# A nanobody against a Finegoldia protein-tyrosine kinase

The target was a non-specific protein-tyrosine kinase from Finegoldia, or possibly one domain of it.

Target sequence: MKDKTLFNEQYKYLRTNVKFAGDGIKSIVVTSGYFGEGKTSVAANLAKSFALSNHKVVIVDMDLRRPSLRNFYDIDTEIGVTNVVVNKMDFNLAISHDESIWDLDIIHAGAIPPNANELVSSDSMKNFIRILEANYDYVIIDTPPIEAYSDAVVLSAICDATLLVYKVGETKKSDIEKSIDSIRNVNGNLIGLVRINEK

Starting nanobody, numbered sequentially along the chain: QVQLQESGGGLVQPGGSLRLSCAASGSTFPIYAMGWYRQVPGKERELVATIITDGKKYFADSARGRFTISRGNAKNTVYLQMNNLKPEDTAVYYCWSKGYGFRGRSTWGQGTQVTVSS

Backbone model:
């Protein structure tokens, strides 16, 4: 219980910093430089923190290469991001709800597409994100790592804000700087670095 | 709590037809969407067809042109007419419903077996 209470307070602090980063931030890309640096855990906990603060939140699995939100949530529909963007399905069909957190919706990736980068870059994807921004207070977008794929960089260019996650003592400073440059080169709004201890 | 009751599955020869039906009970309306998924053992469930309250219909590529979905009047009942059935249509077919709004929940039926075999 102590660990959960301290952990929750850390994400309350992150939530506050996001709010101070700028007016009107709704869509937030969460990414990392490399696999295994904790980006999905950060995305899930940030979304939880906003939802527990009486915000209407959706967390979206945009890791269309190696989706993992099913590991964090019970998904009650097989319809996901790819169905909405490719097949033009109503986004409401893709929504799952967290049993323990009333104000948190989840949209899982759906089927892994053969052309993930083209899909992420599409007008349909941009429209999907705009629809979510119109229906939620916050849209938390879990993405693949930057060094593996350009997907997170592409999404950072069309979303309101980006958070970059790294592991203390494992991620090289030069790799963090390279990730920052990638986001900024497309005029992404990098609002913070989120460091994860080895725990 | 919505409860779904399926009927109409069975054994049919290739080229044949089946009509599945599903009735929702135990909840006051409205239900936002109803439809059908199918599952072959060892694989994930896949969408077959769904219909939403405004009448829009969505079909998997494998079902388009061969299957029709419709919804009963004021009853929360959905029908799947499956024509020109093929062996690859063999699966357990699950009725599915989703409630309205931010908190609308999905509910699944028990499933009905459809077997297409000569």
């Amino acid at each position: 219980m102590k660990d959960k209470t301290l952990f929750n307070e850390q994400y309350k602090y992150l939530r506050t910093n996001v709010k101070f980063a700028g007016d009107g931030i709704k869509s937030i890309v969460v990414t990392s430089g490399y696999f295994g640096e904790g980006k999905t855990s950060v995305a899930a906990n940030l979304a939880k923190s906003f939802a527990l603060s009486n915000h209407k939140v959706v967390i979206v699995d945009m890791d269309l290469r190696r989706p993992s939100l099913r590991n964090f949530y019970d998904i009650d529909t097989e319809i996901g991001v790819t169905n909405v963007v490719v097949n033009k399905m109503d986004f409401n069909l893709a929504i799952s709800h967290d049993e323990s957190i009333w104000d948190l919706d989840i949209i899982h990736a759906g089927a892994i597409p053969p052309n993930a980068n083209e899909l992420v870059s599409s007008d349909s994807m941009k429209n999907f994100i705009r629809i979510l921004e119109a229906n939620y207070d916050y849209v938390i977008i879990d993405t693949p790592p930057i060094e593996a794929y350009s997907d997170a960089v592409v999404l950072s260019a069309i979303c309101d804000a980006t958070l970059l996650v790294y592991k203390v003592g494992e991620t090289k400073k030069s790799d963090i700087e390279k990730s920052i440059d990638s986001i900024r080169n497309v005029n992404g709004n990098l609002i913070g670095l989120v460091r994860i201890n080895e725990k | 709590q919505v409860q779904l009751q399926e009927s109409g599955g069975g054994l049919v020869q290739p080229g044949g037809s089946l009509r599945l039906s599903c009735a929702a009970s135990g909840s006051t309306f409205p239900i936002y969407a109803m439809g059908w998924y199918r599952q072959v053992p060892g694989k994930e469930r896949e969408l077959v067809a769904t219909i939403i309250t405004d009448g829009k219909k969505y079909f998997a590529d494998s079902a388009r042109g061969r299957f029709t979905i419709s919804r009963g009047n004021a009853k929360n009942t959905v029908y799947l007419q499956m024509n020109n059935l093929k062996p690859e249509d063999t699966a357990v077919y699950y009725c599915w419903s989703k409630g309205y709004g931010f908190r609308g929940r999905s509910t699944w039926g028990q499933g009905t077996q459809v077997t297409v075999s000569s």

Every structure and binding effect described here was computed, not measured.

## The Leu93 helix and the CDR3 loop

The first step was K98W, and the variant's predicted binding underperformed the starting design. In CDR3, Lys98 had rested against target Asn92, Leu93 and Ile95 and hydrogen-bonded to the Ile95 backbone. With tryptophan there, the nanobody could not be placed reliably. A rigid indole probably could not follow the slender lysine's path to that backbone.

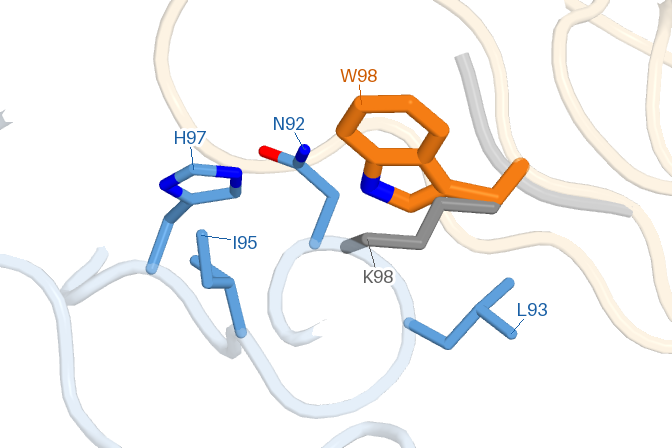
K98W overlaid on the earlier pose, with the old side chain gray, the new one orange, and target Asn92, Leu93, Ile95 and His97 blue. Only one of the repeated predictions is pictured each time, with dashes for its possible hydrogen bonds; the discussion ignores those that don't recur across predictions.

For Y32R/Y58G, the computed result was a loss of binding relative to the start. Tyr32 in CDR1 had hydrogen-bonded to target Asp90 and touched Asn92 and Leu93, while Tyr58 in CDR2 lay against target Met89 and Leu93. No dependable pose emerged. Removing both rings from around the same leucine plausibly cost hydrophobic burial.

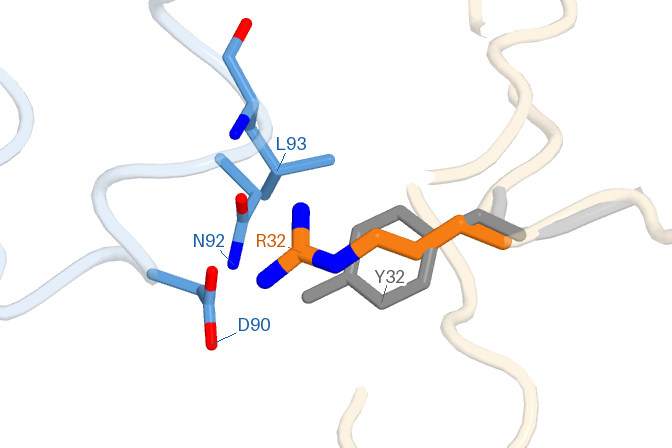
Y32R overlaid on the earlier pose, beside target Asp90, Asn92 and Leu93.

K98R/F102Y was predicted to disfavor complex formation, so the starting design remained the current lead. Phe102 in CDR3 had sat among target Lys56, Trp102, Asp103, Asp105 and Tyr136. Both mutations looked conservative, yet the variant's placement was uncertain. Either the broader guanidinium or the added hydroxyl may have been hard to accommodate.

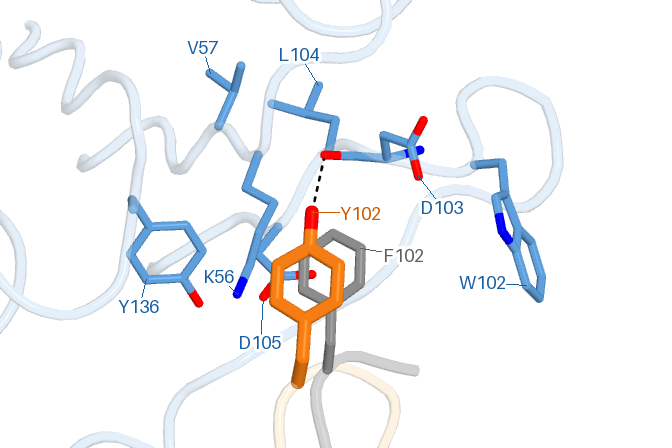
F102Y among target Lys56, Trp102, Asp103, Asp105 and Tyr136.

Against the current lead, Y32F/R103F won on predicted binding and was carried forward. Phe32 gave up the hydrogen bond to target Asp90 but packed against Asp90, Asn92 and Leu93. In CDR3, Phe103 stayed on target Trp102 without the arginine's salt bridge to Asp103. Elsewhere, binder Tyr58 gained a hydrogen bond to the target's Asp90 backbone, and binder Lys98 traded some packing for a salt bridge to target Asp76. The polar contacts that the mutations removed were apparently dispensable here.

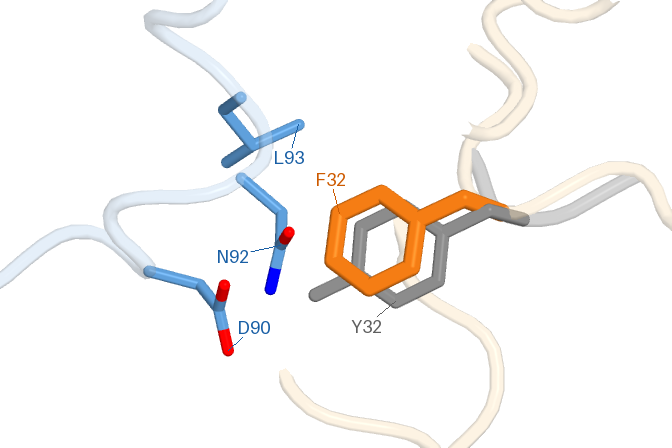
Y32F beside target Asp90, Asn92 and Leu93.

## CDR3 and the target loops around His97

The W96Y/R105G variant's modelled binding fell far below the current lead's. Binder Trp96 had covered target Leu93, and binder Arg105 had formed a salt bridge with target Glu99. The variant had no trustworthy pose. A smaller ring, a lost charge and a more flexible backbone could each have contributed.

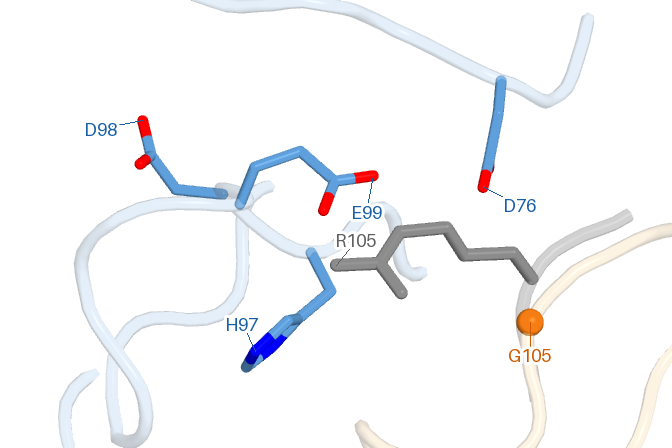
R105G overlaid on the earlier pose, near target Asp76, His97, Asp98 and Glu99.

For F103R/G104S, the prediction was a gain in binding, and the variant became the current lead. The restored Arg103 lay against target His97 as well as Trp102, and its backbone hydrogen-bonded to target Asp105. Ser104 only grazed target Asp76, Ile95, Ser96 and His97, where glycine had made no lasting contact. Binder Gly101 also gained a backbone hydrogen bond to target Asn92, and binder Trp96 reached target Ile79. Serine may have helped by shaping the loop, though it was not tested alone.

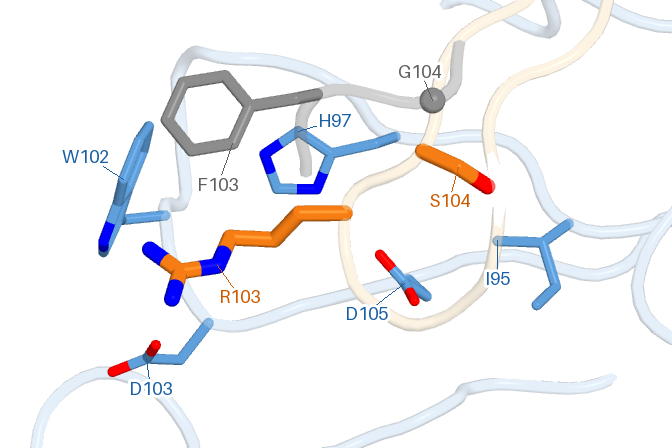
F103R/G104S with the old binder overlaid on the new pose, near target Ile95, His97, Trp102, Asp103 and Asp105.

F102R/S104Q was expected to make complex formation less favorable. Binder Phe102 had been packed against target Lys56, Asp103, Asp105 and Tyr136, whereas arginine met only target Trp102. Gln104 merely brushed target His97, and binder Tyr100 and Gly101 lost their contacts with target Asn92. The phenyl ring may have been holding that stretch of CDR3 in position.

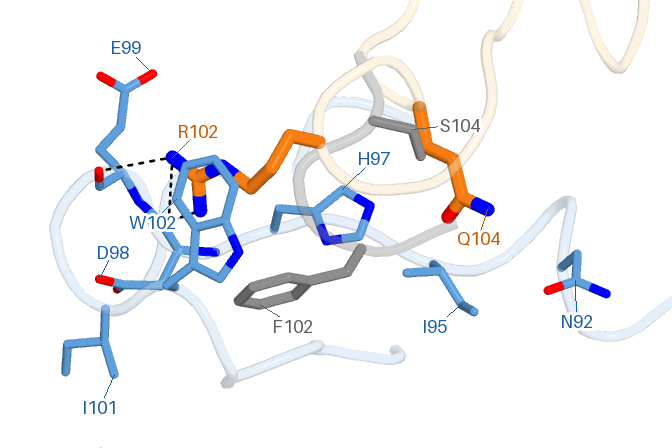
F102R/S104Q with the old binder overlaid on the new pose, near target Asn92, Ile95, His97 and Trp102.

Y58N/R105S lost heavily to the current lead on predicted binding. Binder Tyr58 had contacted target Met89, Leu93 and the Asp90 backbone, while binder Arg105 paired with target Glu99. No convincing complex was found. Short polar side chains presumably replaced neither the aromatic surface nor the long, charged arm.

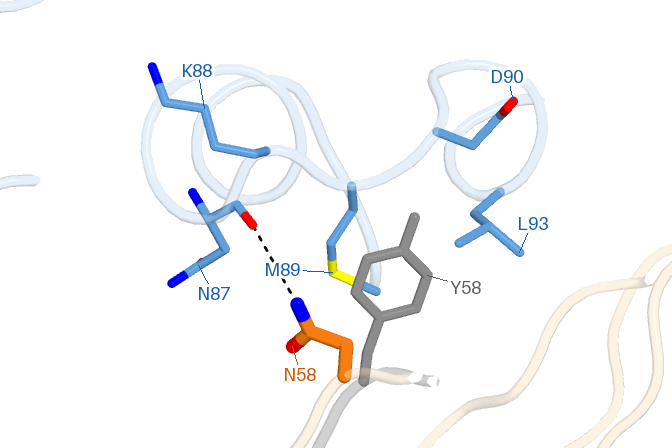
Y58N near target Lys88, Met89, Asp90 and Leu93.

## The CDR3 tip beside Asn92

In the model, G101A/S104N bound far less well than the current lead. Ala101 lost the glycine's backbone hydrogen bond to target Asn92, and Asn104 kept only a glancing contact with target Ile95. Binder Trp96, Tyr100 and Arg103 each lost some packing too. Such scattered losses suggested a shifted loop, perhaps because glycine allowed a backbone conformation that alanine resisted.

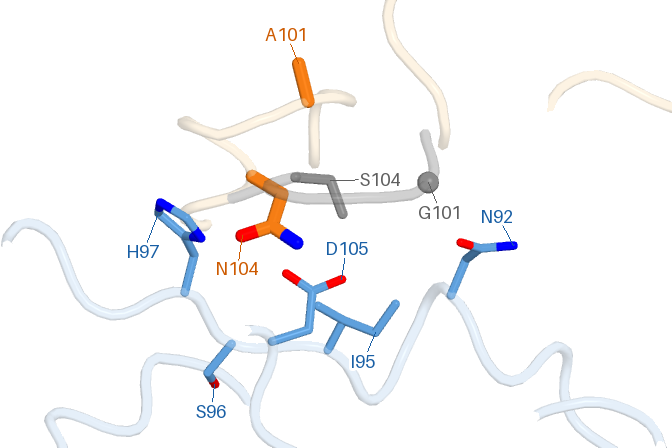
G101A/S104N near target Asn92, Ile95, Ser96, His97 and Asp105.

With Y100A/F102R, computed binding showed a large loss. Ala100 no longer reached target Asn92 as the tyrosine had, and binder Gly101 lost its hydrogen bond there. Arg102 left the phenylalanine's site to lie against target His97 and Trp102, with a hydrogen bond to the Trp102 backbone and a salt bridge to Asp105. These new polar contacts apparently did not make up for the missing aromatic packing.

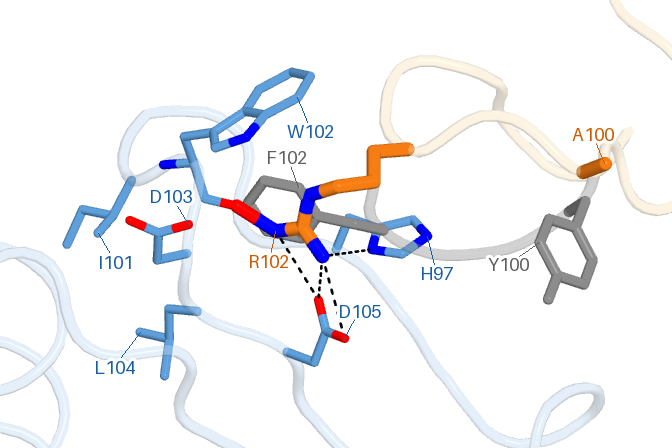
Y100A/F102R with the old binder overlaid on the new pose, near target His97, Trp102, Asp103 and Asp105.

## The three CDRs from Asp90 to Tyr136

I52T/Y100F was predicted to disfavor the complex. Ile52 in CDR2 had touched target Leu93, but the smaller, more polar threonine found no steady partner. Phe100 only skimmed target Asn92, and framework Glu44 came close to the like charge of target Glu78. The thinner packing at either mutated site could have been responsible.

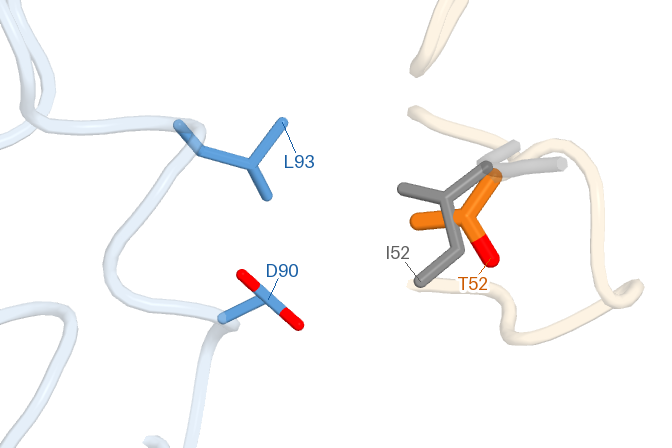
I52T beside target Asp90 and Leu93.

Against the current lead, A33L/F102L lost by a wide margin in modelled binding. Ala33 in CDR1 had only just reached target Leu93, and binder Phe102 had occupied its site by target Lys56 and Tyr136. The variant could not be positioned with confidence, so crowding at 33 and loss of the flat ring at 102 both remained conjectures.

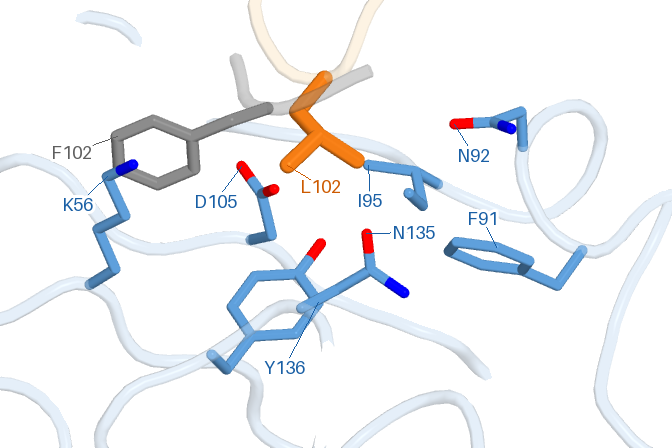
F102L near target Lys56, Asn92, Ile95, Asp105 and Tyr136.

The F32W/I52T variant outperformed the current lead in predicted binding, and both mutations were kept. Trp32 covered the same target residues as phenylalanine, namely Asp90, Asn92 and Leu93, while Thr52 again lost touch with target Leu93. The contacts alone did not explain the gain. Since I52T had also appeared in a losing pair, the broader indole surface was a plausible but unproven source.

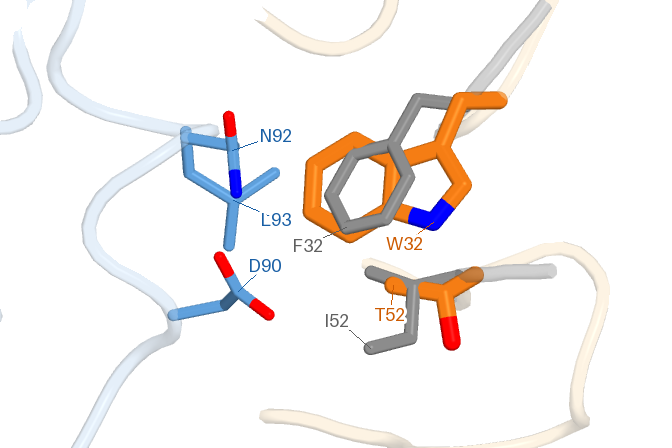
F32W/I52T beside target Asp90, Asn92 and Leu93.

For F102Y/R103D, the result was a steep drop in computed binding. Binder Arg103 had lain against target His97 and Trp102, hydrogen-bonded to the Trp102 backbone and formed a salt bridge with target Asp103. No reliable pose remained. An aspartate would probably be repelled by that acidic stretch, although the hydroxyl added to binder Phe102 had also been part of an earlier loss.

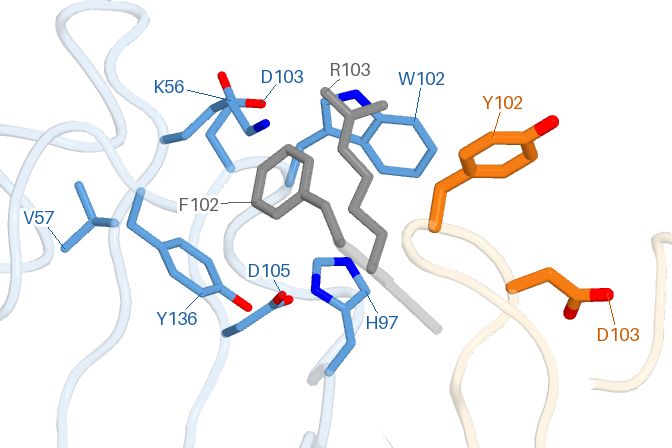
F102Y/R103D overlaid on the earlier pose, near target Lys56, His97, Trp102, Asp103, Asp105 and Tyr136.

W32Y/S104A was predicted to disfavor complex formation strongly. It shrank the ring over target Asp90, Asn92 and Leu93 and removed the hydroxyl from a serine that lightly touched target Asn92 and Ile95 through His97. The variant's pose was uncertain. Tyr32 had been compatible with the starting complex, so Ser104 may have mattered more than its faint contacts implied.

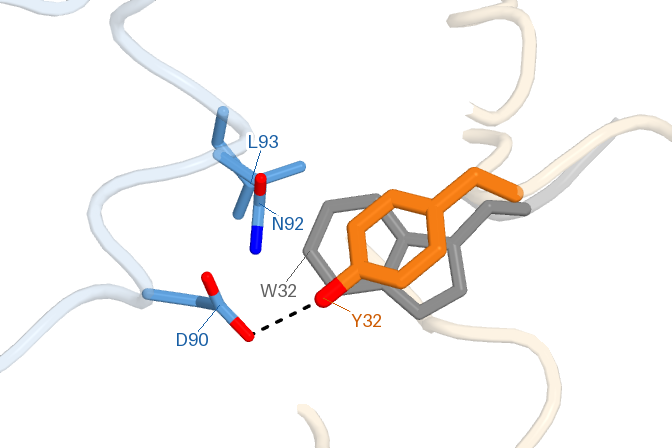
W32Y beside target Asp90, Asn92 and Leu93.

## Around Leu93 and Asn92

T50L beat the current lead on predicted binding and was carried forward. Thr50 in CDR2 had scarcely reached target Met89 and Leu93, whereas leucine packed against Leu93, with no contact changes elsewhere. This gain belonged to a single mutation, and it probably came from burying more of the target's leucine under a longer, nonpolar side chain.

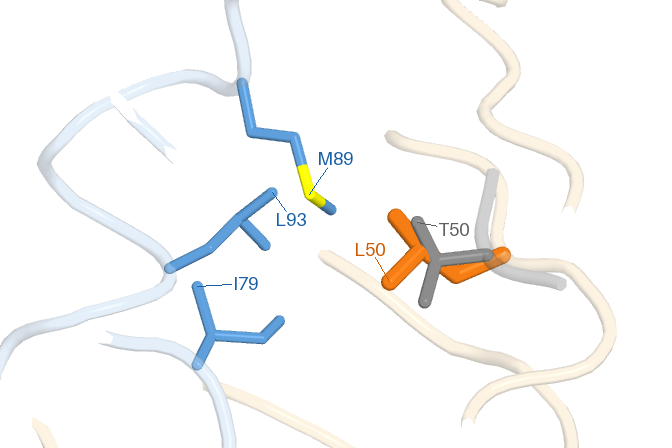
T50L near target Ile79, Met89 and Leu93.

The K98G variant's expected binding was far weaker than the current lead's. Binder Lys98 had run along target Leu93 and Ile95 and hydrogen-bonded to the backbones of Asn92 and Ile95. Glycine had no side chain to do this, and no credible pose was found. Together with the tryptophan and arginine variants, this suggested a need for lysine's particular reach and compact charged tip.

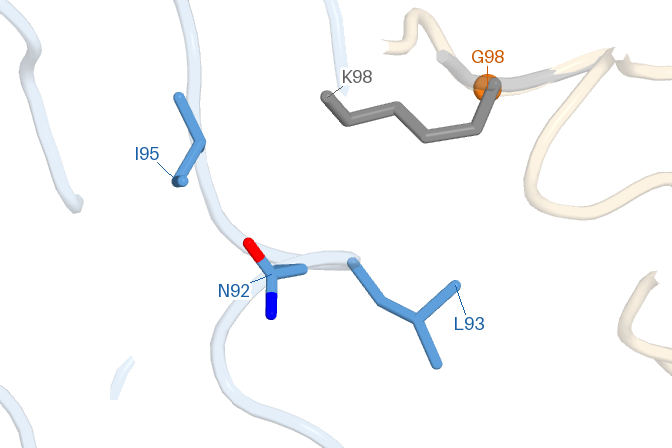
K98G overlaid on the earlier pose, beside target Asn92, Leu93 and Ile95.

For Y100K/G101A, the prediction was a large loss of binding. Lys100 still lay against target Asn92, as tyrosine had, but Ala101 lost the backbone hydrogen bond to that residue, and binder Lys98 lost its own bond to the Asn92 backbone. Both steps containing G101A had thus broken the same contact and fared badly, which implicated the glycine without isolating it.

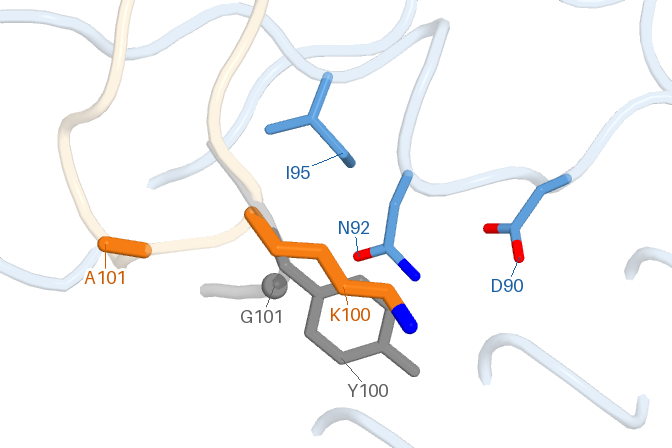
Y100K/G101A near target Asp90, Asn92 and Ile95.

## The interface as a whole

The best design was the lead produced by T50L. It differed from the start by Y32W/T50L/I52T/G104S, had a confidently modelled interface, and was predicted to bind far better.

Final sequence: QVQLQESGGGLVQPGGSLRLSCAASGSTFPIWAMGWYRQVPGKERELVALITTDGKKYFADSARGRFTISRGNAKNTVYLQMNNLKPEDTAVYYCWSKGYGFRSRSTWGQGTQVTVSS

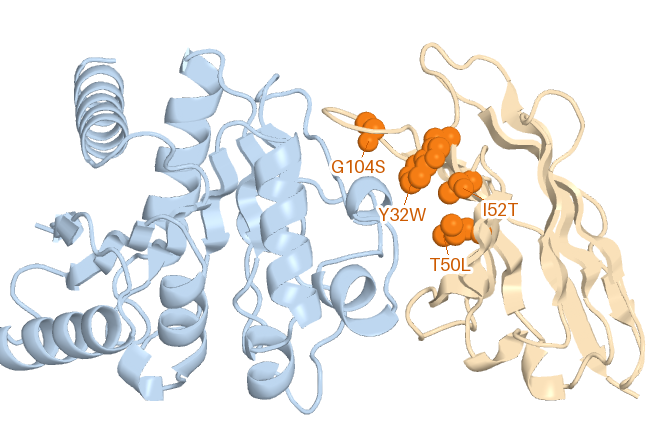
The final complex, with the target pale blue, the binder pale orange, and the side chains of Y32W/T50L/I52T/G104S as orange spheres.

The predictions favored a hydrophobic collar around target Leu93, built from a large aromatic at binder position 32, leucine at 50, and the rings of Tyr58 and Trp96. Position 52 could give up its contact, at least alongside Trp32. Next to this collar, they favored lysine at 98 to reach the target backbone, tyrosine at 100 and glycine at 101 to meet target Asn92, and a small serine at 104.

Elsewhere in CDR3, they favored phenylalanine at 102 against target Lys56 and Tyr136, arginine at 103 against target Trp102 and Asp103, and arginine at 105 paired with target Asp76 and Glu99. They argued against replacing Lys98, stripping rings from the collar, adding a side chain at 101, exchanging Phe102 even for a similar residue, or putting an acid at 103. The preferences for Leu50 and Lys98 rested on single mutations, while the rest came from pairs and were less certain.